A binder for the bacterial nucleoid-associated protein KKB10_03120 faces a mixed chemical problem. The site combines helices, where methionines and leucines lie among charged and polar side chains, with a C-terminal loop that offers both greasy side chains and backbone hydrogen-bonding groups. The binder must cover nonpolar surface without leaving polar groups stripped of water and unpaired.

Target sequence: MSMFNKLKEVKDMRDQAKQLQNQLSQESVMTSSEGGKINLVMDGNQTVVSLDINPELLTPDKKEELEKGLRNVFNEAVKKIQRVIAQKMQAGNFKMPNLG

Starting binder, an 88-residue minibinder with three helices: SLTSGERLLESLKGLPEKERRRRVREYLIAFIEKFDRLAREVSEDGRRRWEEEGSLAAKKALEDVDEYDRDPQPVKKILLGVIAILGE

Modelled complex:
Amino acid sequence: MSMFNKLKEVKDMRDQAKQLQNQLSQESVMTSSEGGKINLVMDGNQTVVSLDINPELLTPDKKEELEKGLRNVFNEAVKKIQRVIAQKMQAGNFKMPNLG
Amino acid sequence: SLTSGERLLESLKGLPEKERRRRVREYLIAFIEKFDRLAREVSEDGRRRWEEEGSLAAKKALEDVDEYDRDPQPVKKILLGVIAILGE
């Protein structure tokens, strides 16, 4: 395969990855921590699209609770969005990239 | 005509979940491996031609591959996570 043809294939696969990113952005999950006082929404590209913190956690004596709750809600969102995407793909409900 | 992705989805119909997970997992691995292989081959050939011959086309190809390596890395991370889930 010539260098030109290999480069064209790399560019085609770059386009496939971008289309996949666009599709991933259409998926989202919500997670909560600290008894519902912290709520986070994450999309399929693992972008946090919203974060809500109960103001009672915004005082110095709540610092450790807030930090722990944020780590928990973020890490759980990553796990949850990965499971949603995997489930949709194996169920045939996700447009797959073209290998050529 | 159907893309390879569309042919994969058609092939999943009627299969038990364990087999659907395996096929999708293998497909995603193949996607990542093909991309990595092609990018590496272009980089190796382009670097040699630029260094030995001063080829401007090779220099341009290296720039295109470097840009693409930066852009697709988040998707690769996401897919590796999905691959791990499908293998559980």

All structures and changes in binding described here are computational predictions, unconfirmed by measurement. Each step alters the running best, which is initially the starting binder.

## Step 1: F31E

With F31E in helix 2, the design ranks worse. The phenylalanine lies against the target's M13, Q16, P97 and L99, bridging a helix and the C-terminal loop. Glutamate keeps M13 and hydrogen-bonds to the L99 backbone but loses the rest, and the binder's T3 and S4 lose some of their loop contacts. A hydrogen bond probably cannot repay the cost of putting a charge in this largely nonpolar spot. F31 stays.

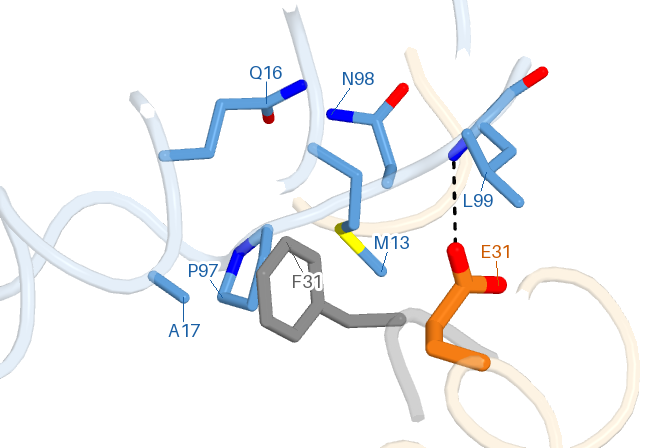
F31E beside target M13, P97 and L99, with the old side chain gray, the new one orange and target residues blue. Dashes in these pictures mark polar contacts in a single prediction; the text goes by what most predictions agree on, which may be fewer bonds.

## Step 2: R20L and I78L

Together, R20L and I78L leave predicted binding about the same. In helix 2, leucine gives up the arginine's hydrogen bonds to the target's Q90 but rests against A86 and Q90. New backbone hydrogen bonds from the binder's L12 and L15 to that glutamine may compensate. In helix 3, position 78 moves from the target's L24, N45 and Q46 to A17 and Q21. Neither substitution is kept.

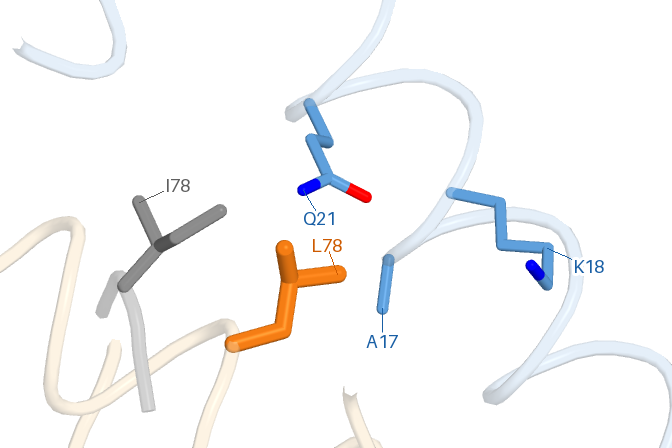
I78L near target A17, K18 and Q21, with the old binder laid onto the new pose.

## Step 3: L28K and E67N

The modelled interaction gets weaker with L28K and E67N. The helix 2 leucine nestles against the target's M89 and M96, whereas lysine finds no lasting partner. E67, in helix 3, only grazes the target's R14, and asparagine loses even that. Removing a hydrophobic partner for the methionines is the likelier cause, though the pair is not tested separately. Both are discarded.

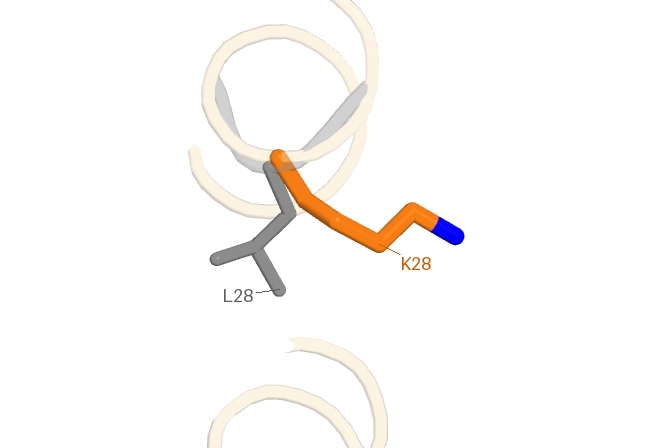
L28K, with the old binder laid onto the new pose and no target residue close enough to draw.

## Step 4: E17V and R20N

E17V and R20N are predicted to be tolerated, with no real gain. Both original helix 2 residues contact the target's Q90, the arginine through hydrogen bonds, and their shorter replacements scarcely reach it. The pose shifts, and the binder's L9 and L12 pick up the target's M89. As in step 2, the arginine's hydrogen bonds appear replaceable. The running best is unchanged.

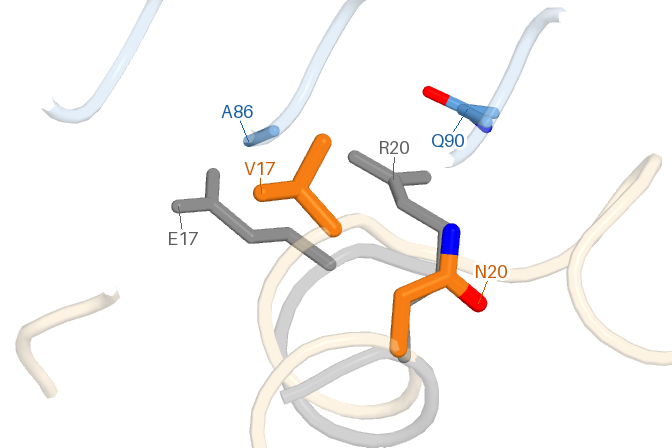
R20N and E17V near target A86 and Q90, with the old binder laid onto the new pose.

## Step 5: D45E and I78E

Combining D45E with I78E is predicted to boost binding. In helix 2, the extra methylene of glutamate turns a glancing touch on the target's M3 into real contact. At 78, glutamate gives up the target's L24 and Q46, keeps N45 and adds Q21, polar neighbors that can plausibly accommodate it. Either substitution could be responsible, and both enter the running best.

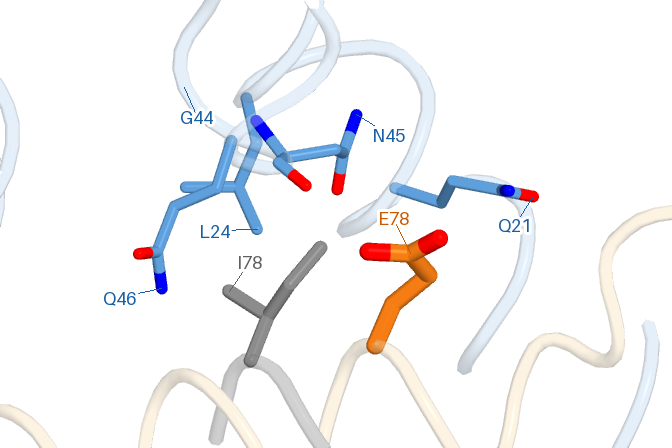
I78E among target Q21, L24, G44, N45 and Q46.

## Step 6: L8N and L79E

The design carrying L8N and L79E is predicted to bind far more weakly. L8, in helix 1, covers the target's M96, while L79, in helix 3, meets its A17 and L20. After substitution the binder sits in a different pose, with asparagine beside the target's N98 and glutamate contacting M30 and forming a salt bridge with K80. Losing the leucines' hydrophobic contacts probably undermines the original arrangement, and the new salt bridge does not rescue the design. Both leucines stay.

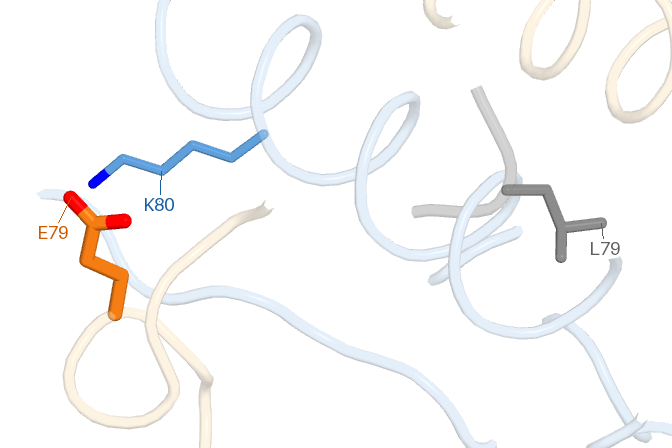
L79E with target K80, with the old binder laid onto the new pose.

## Step 7: T3N and A61L

T3N with A61L ranks worse. Near the binder's N-terminus, asparagine touches the target's N98 just as threonine does. In helix 3, alanine only skims the target's M3, F4 and L7, and leucine makes firmer contact with L7. However, the binder's R49 loses the target's F4 and its L38 loses K6. The larger side chain may nudge the helices apart, although T3N cannot be excluded. Neither is retained.

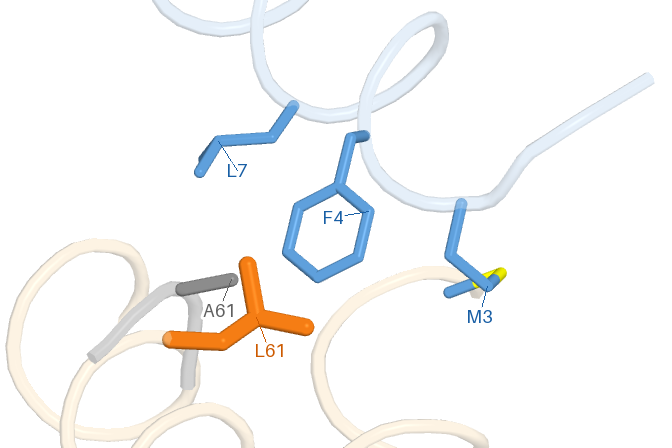
A61L beside target M3, F4 and L7.

## Step 8: E45R and E78W

E45R and E78W are predicted to be severely damaging. Arginine keeps the target's M3 and hydrogen-bonds to the M1 backbone. Tryptophan reaches the target's L24, N45 and I85 and hydrogen-bonds to the G44 backbone. These contacts look attractive and, even with some losses elsewhere, do not explain the drop. Crowding by the indole, or a positive charge near the target's lysine-bearing N-terminal region, may contribute. Both are dropped.

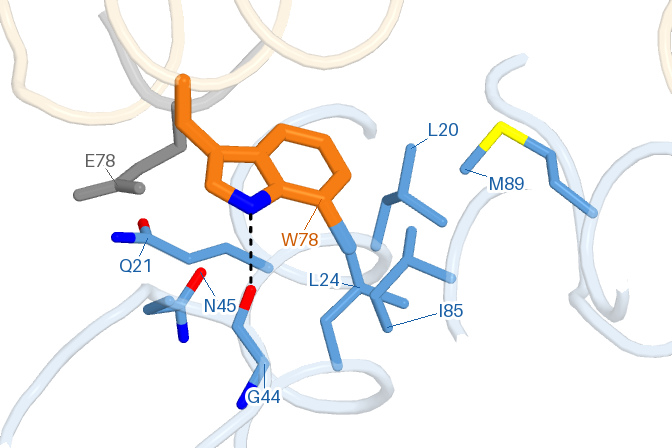
E78W surrounded by target L20, Q21, L24, G44, N45, I85 and M89.

## Step 9: E26D and E78I

The modelled interaction gets stronger with E26D and E78I, and both are carried forward. Position 26, in helix 2, has no stable target contact with either acid. The restored isoleucine regains the target's L24, a natural hydrophobic partner, while the binder's Y27 recovers M96 and P97 and its L28 recovers M89. The design now differs from the start only by E26D and D45E, so the progress so far does not require glutamate at 78.

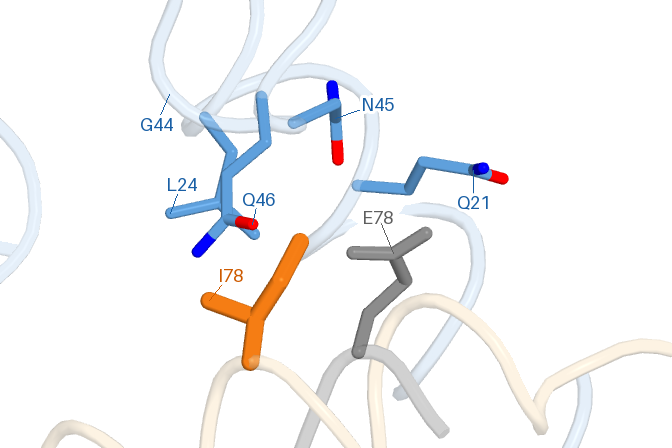
E78I among target Q21, L24, G44, N45 and Q46.

## Step 10: Y27K and F31Q

Y27K plus F31Q is predicted to diminish binding sharply. These helix 2 rings together cradle the target's M96, P97 and L99. Lysine retains only L99, glutamine only M13 and L99, and the pose shifts. In line with step 1, flexible polar side chains seem poor replacements for the broad nonpolar surface facing this loop. Both rings stay.

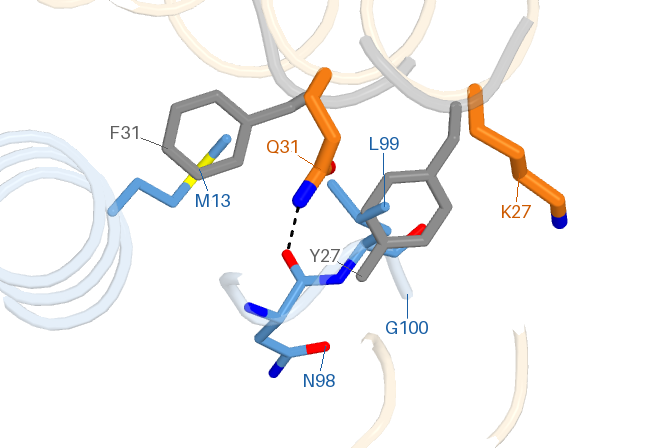
F31Q and Y27K near target M13, N98, L99 and G100, with the old binder laid onto the new pose.

## Step 11: Y27F

Y27F alone makes little difference to predicted binding. Phenylalanine preserves contact with the target's M96, P97 and L99 but lacks the hydroxyl that hydrogen-bonds to the P97 backbone. This suggests that the ring matters more than the hydroxyl, although a new backbone hydrogen bond from the binder's G5 to P97 may offset the loss. Tyrosine remains.

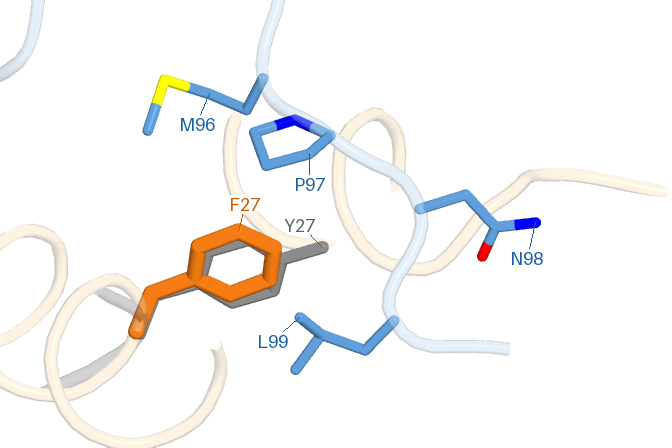
Y27F against target M96, P97, N98 and L99.

## Step 12: S4Q

With S4Q in helix 1, the design ranks about the same. Serine's side chain hydrogen-bonds to the target's N98 and to the L99 backbone. Glutamine instead leans on L99 and hydrogen-bonds to the G100 backbone, while the binder's main chain still holds N98. The end of the target chain apparently accepts alternative polar pairings. Serine is kept.

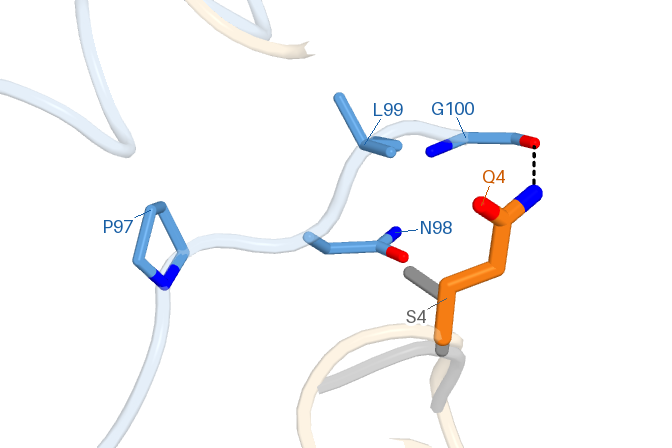
S4Q beside target P97, N98, L99 and G100.

## Step 13: L12M and V82M

Predicted binding becomes much weaker with L12M and V82M. L12, in helix 1, only brushes the target's M89, Q90 and G92, but V82, in helix 3, fits against its I85 and A86. Neither methionine holds a consistent contact, and the binder's L28 loses M89. Since all these side chains are hydrophobic, shape is the likely problem, perhaps because a long chain cannot fit where compact valine does. Both are rejected.

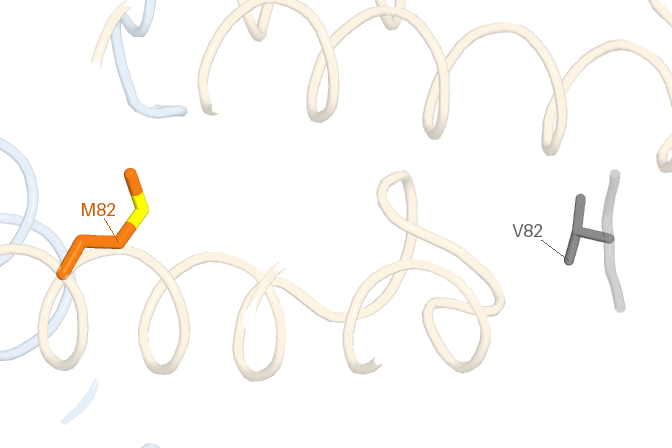
V82M, with the old binder laid onto the new pose and no target residue near enough to draw.

## Step 14: P72F

The P72F variant is predicted to bind more tightly and becomes the running best. In helix 3, proline touches the target's R14, whereas phenylalanine lies over A17, whose small side chain leaves room for a ring. The binder's E67 also gains a salt bridge to R14. The benefit belongs to this single substitution, and may come from nonpolar coverage, from relieving proline's constraint on the helix, or both.

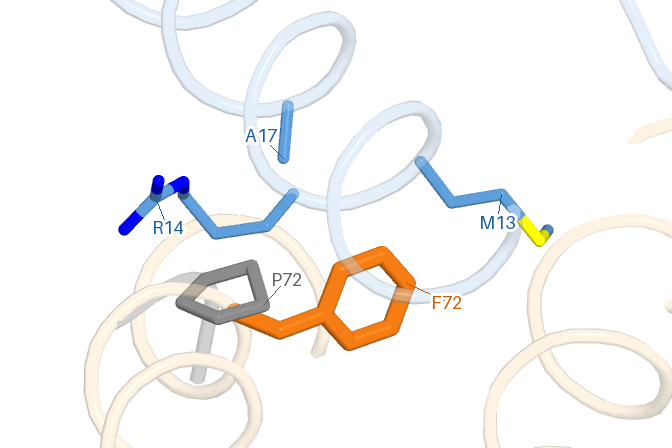
P72F near target M13, R14 and A17.

## Step 15: I78R

I78R is predicted to be essentially neutral. Arginine loses the target's L24 but stays against N45 and Q46. This position apparently borders enough polar surface to accept a charge, so the L24 contact seems optional. Isoleucine stays.

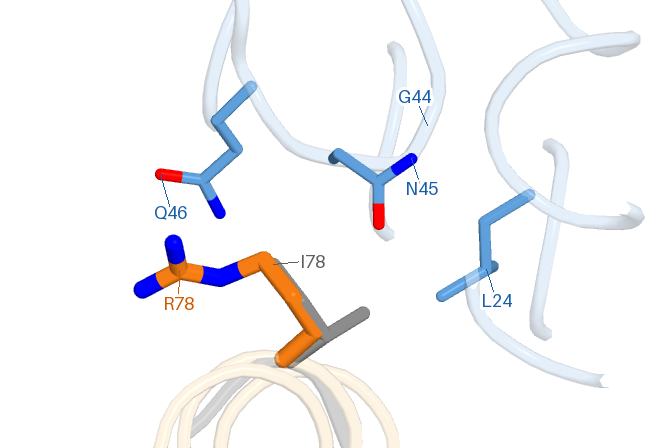
I78R beside target L24, G44, N45 and Q46.

## Step 16: T3L and V75T

The modelled interaction holds roughly level with T3L and V75T. Position 3 trades contact with the target's N98 for a backbone hydrogen bond to L99, while the binder's S4 loses its hydrogen bonds there. In helix 3, threonine, shaped much like valine, keeps the target's A17 and L20 and hydrogen-bonds to Q21 and the A17 backbone. Those bonds may merely repay the cost of shielding a hydroxyl from water. Neither substitution is adopted.

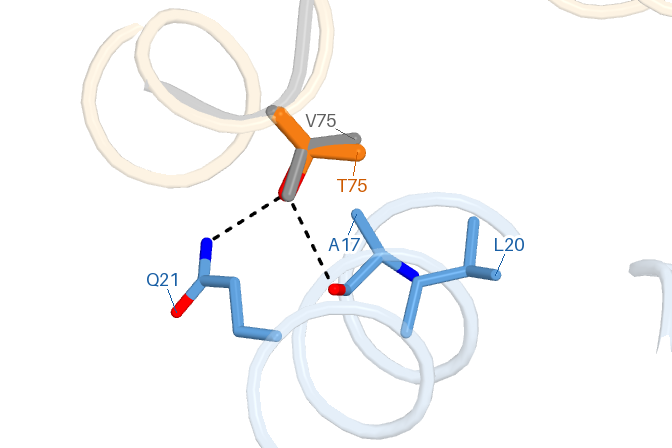
V75T against target A17, L20 and Q21.

## Step 17: S55D

S55D leaves the ranking practically unchanged. Neither serine nor aspartate in this binder loop makes lasting contact with the target, so the added charge presumably faces solvent. It is not carried forward.

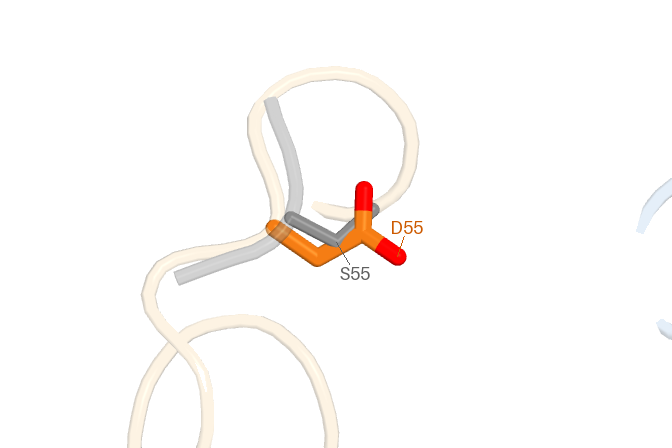
S55D, with no target residue close enough to draw.

## What this target wants

The best design overall comes from step 14. It carries E26D, D45E and P72F and ranks far better than the start, with a confidently predicted interface.

Final binder: SLTSGERLLESLKGLPEKERRRRVRDYLIAFIEKFDRLAREVSEEGRRRWEEEGSLAAKKALEDVDEYDRDFQPVKKILLGVIAILGE

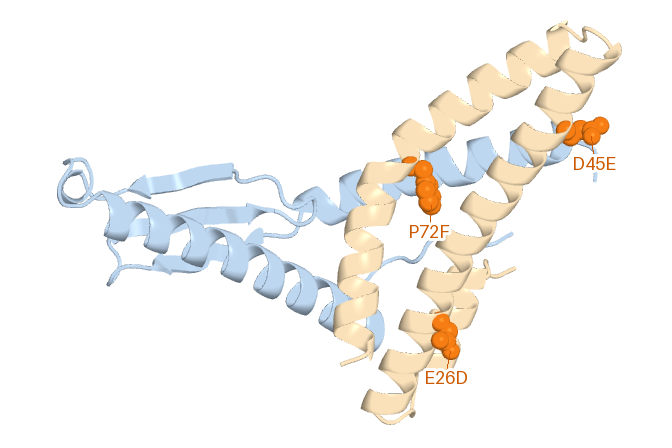
The final complex, with the target pale blue, the binder pale orange and side chains that differ from the start as orange spheres.

The predictions favor a hydrophobic face with polar edges. Aromatic rings at binder positions 27 and 31 hold the target's M13, M96, P97 and L99, and phenylalanine at 72 covers its A17. Evidence from paired substitutions also supports leucines at 8, 28 and 79, compact valine at 82, small alanine at 61 and glutamate at 45, beside the target's M3. In the final model, the binder's K34, E41, E67 and D71 form salt bridges with the target's E9, K6, R14 and K18, though their individual worth is not established.

Binder positions 3, 4, 17, 20, 55, 75 and 78 appear more forgiving. The predictions argue against putting charged or polar side chains in place of the central rings and leucines, and more tentatively against extra bulk at 61 or 82, or tryptophan at 78 combined with arginine at 45. New hydrogen bonds and salt bridges do not make up for lost hydrophobic fit at those central positions in these models.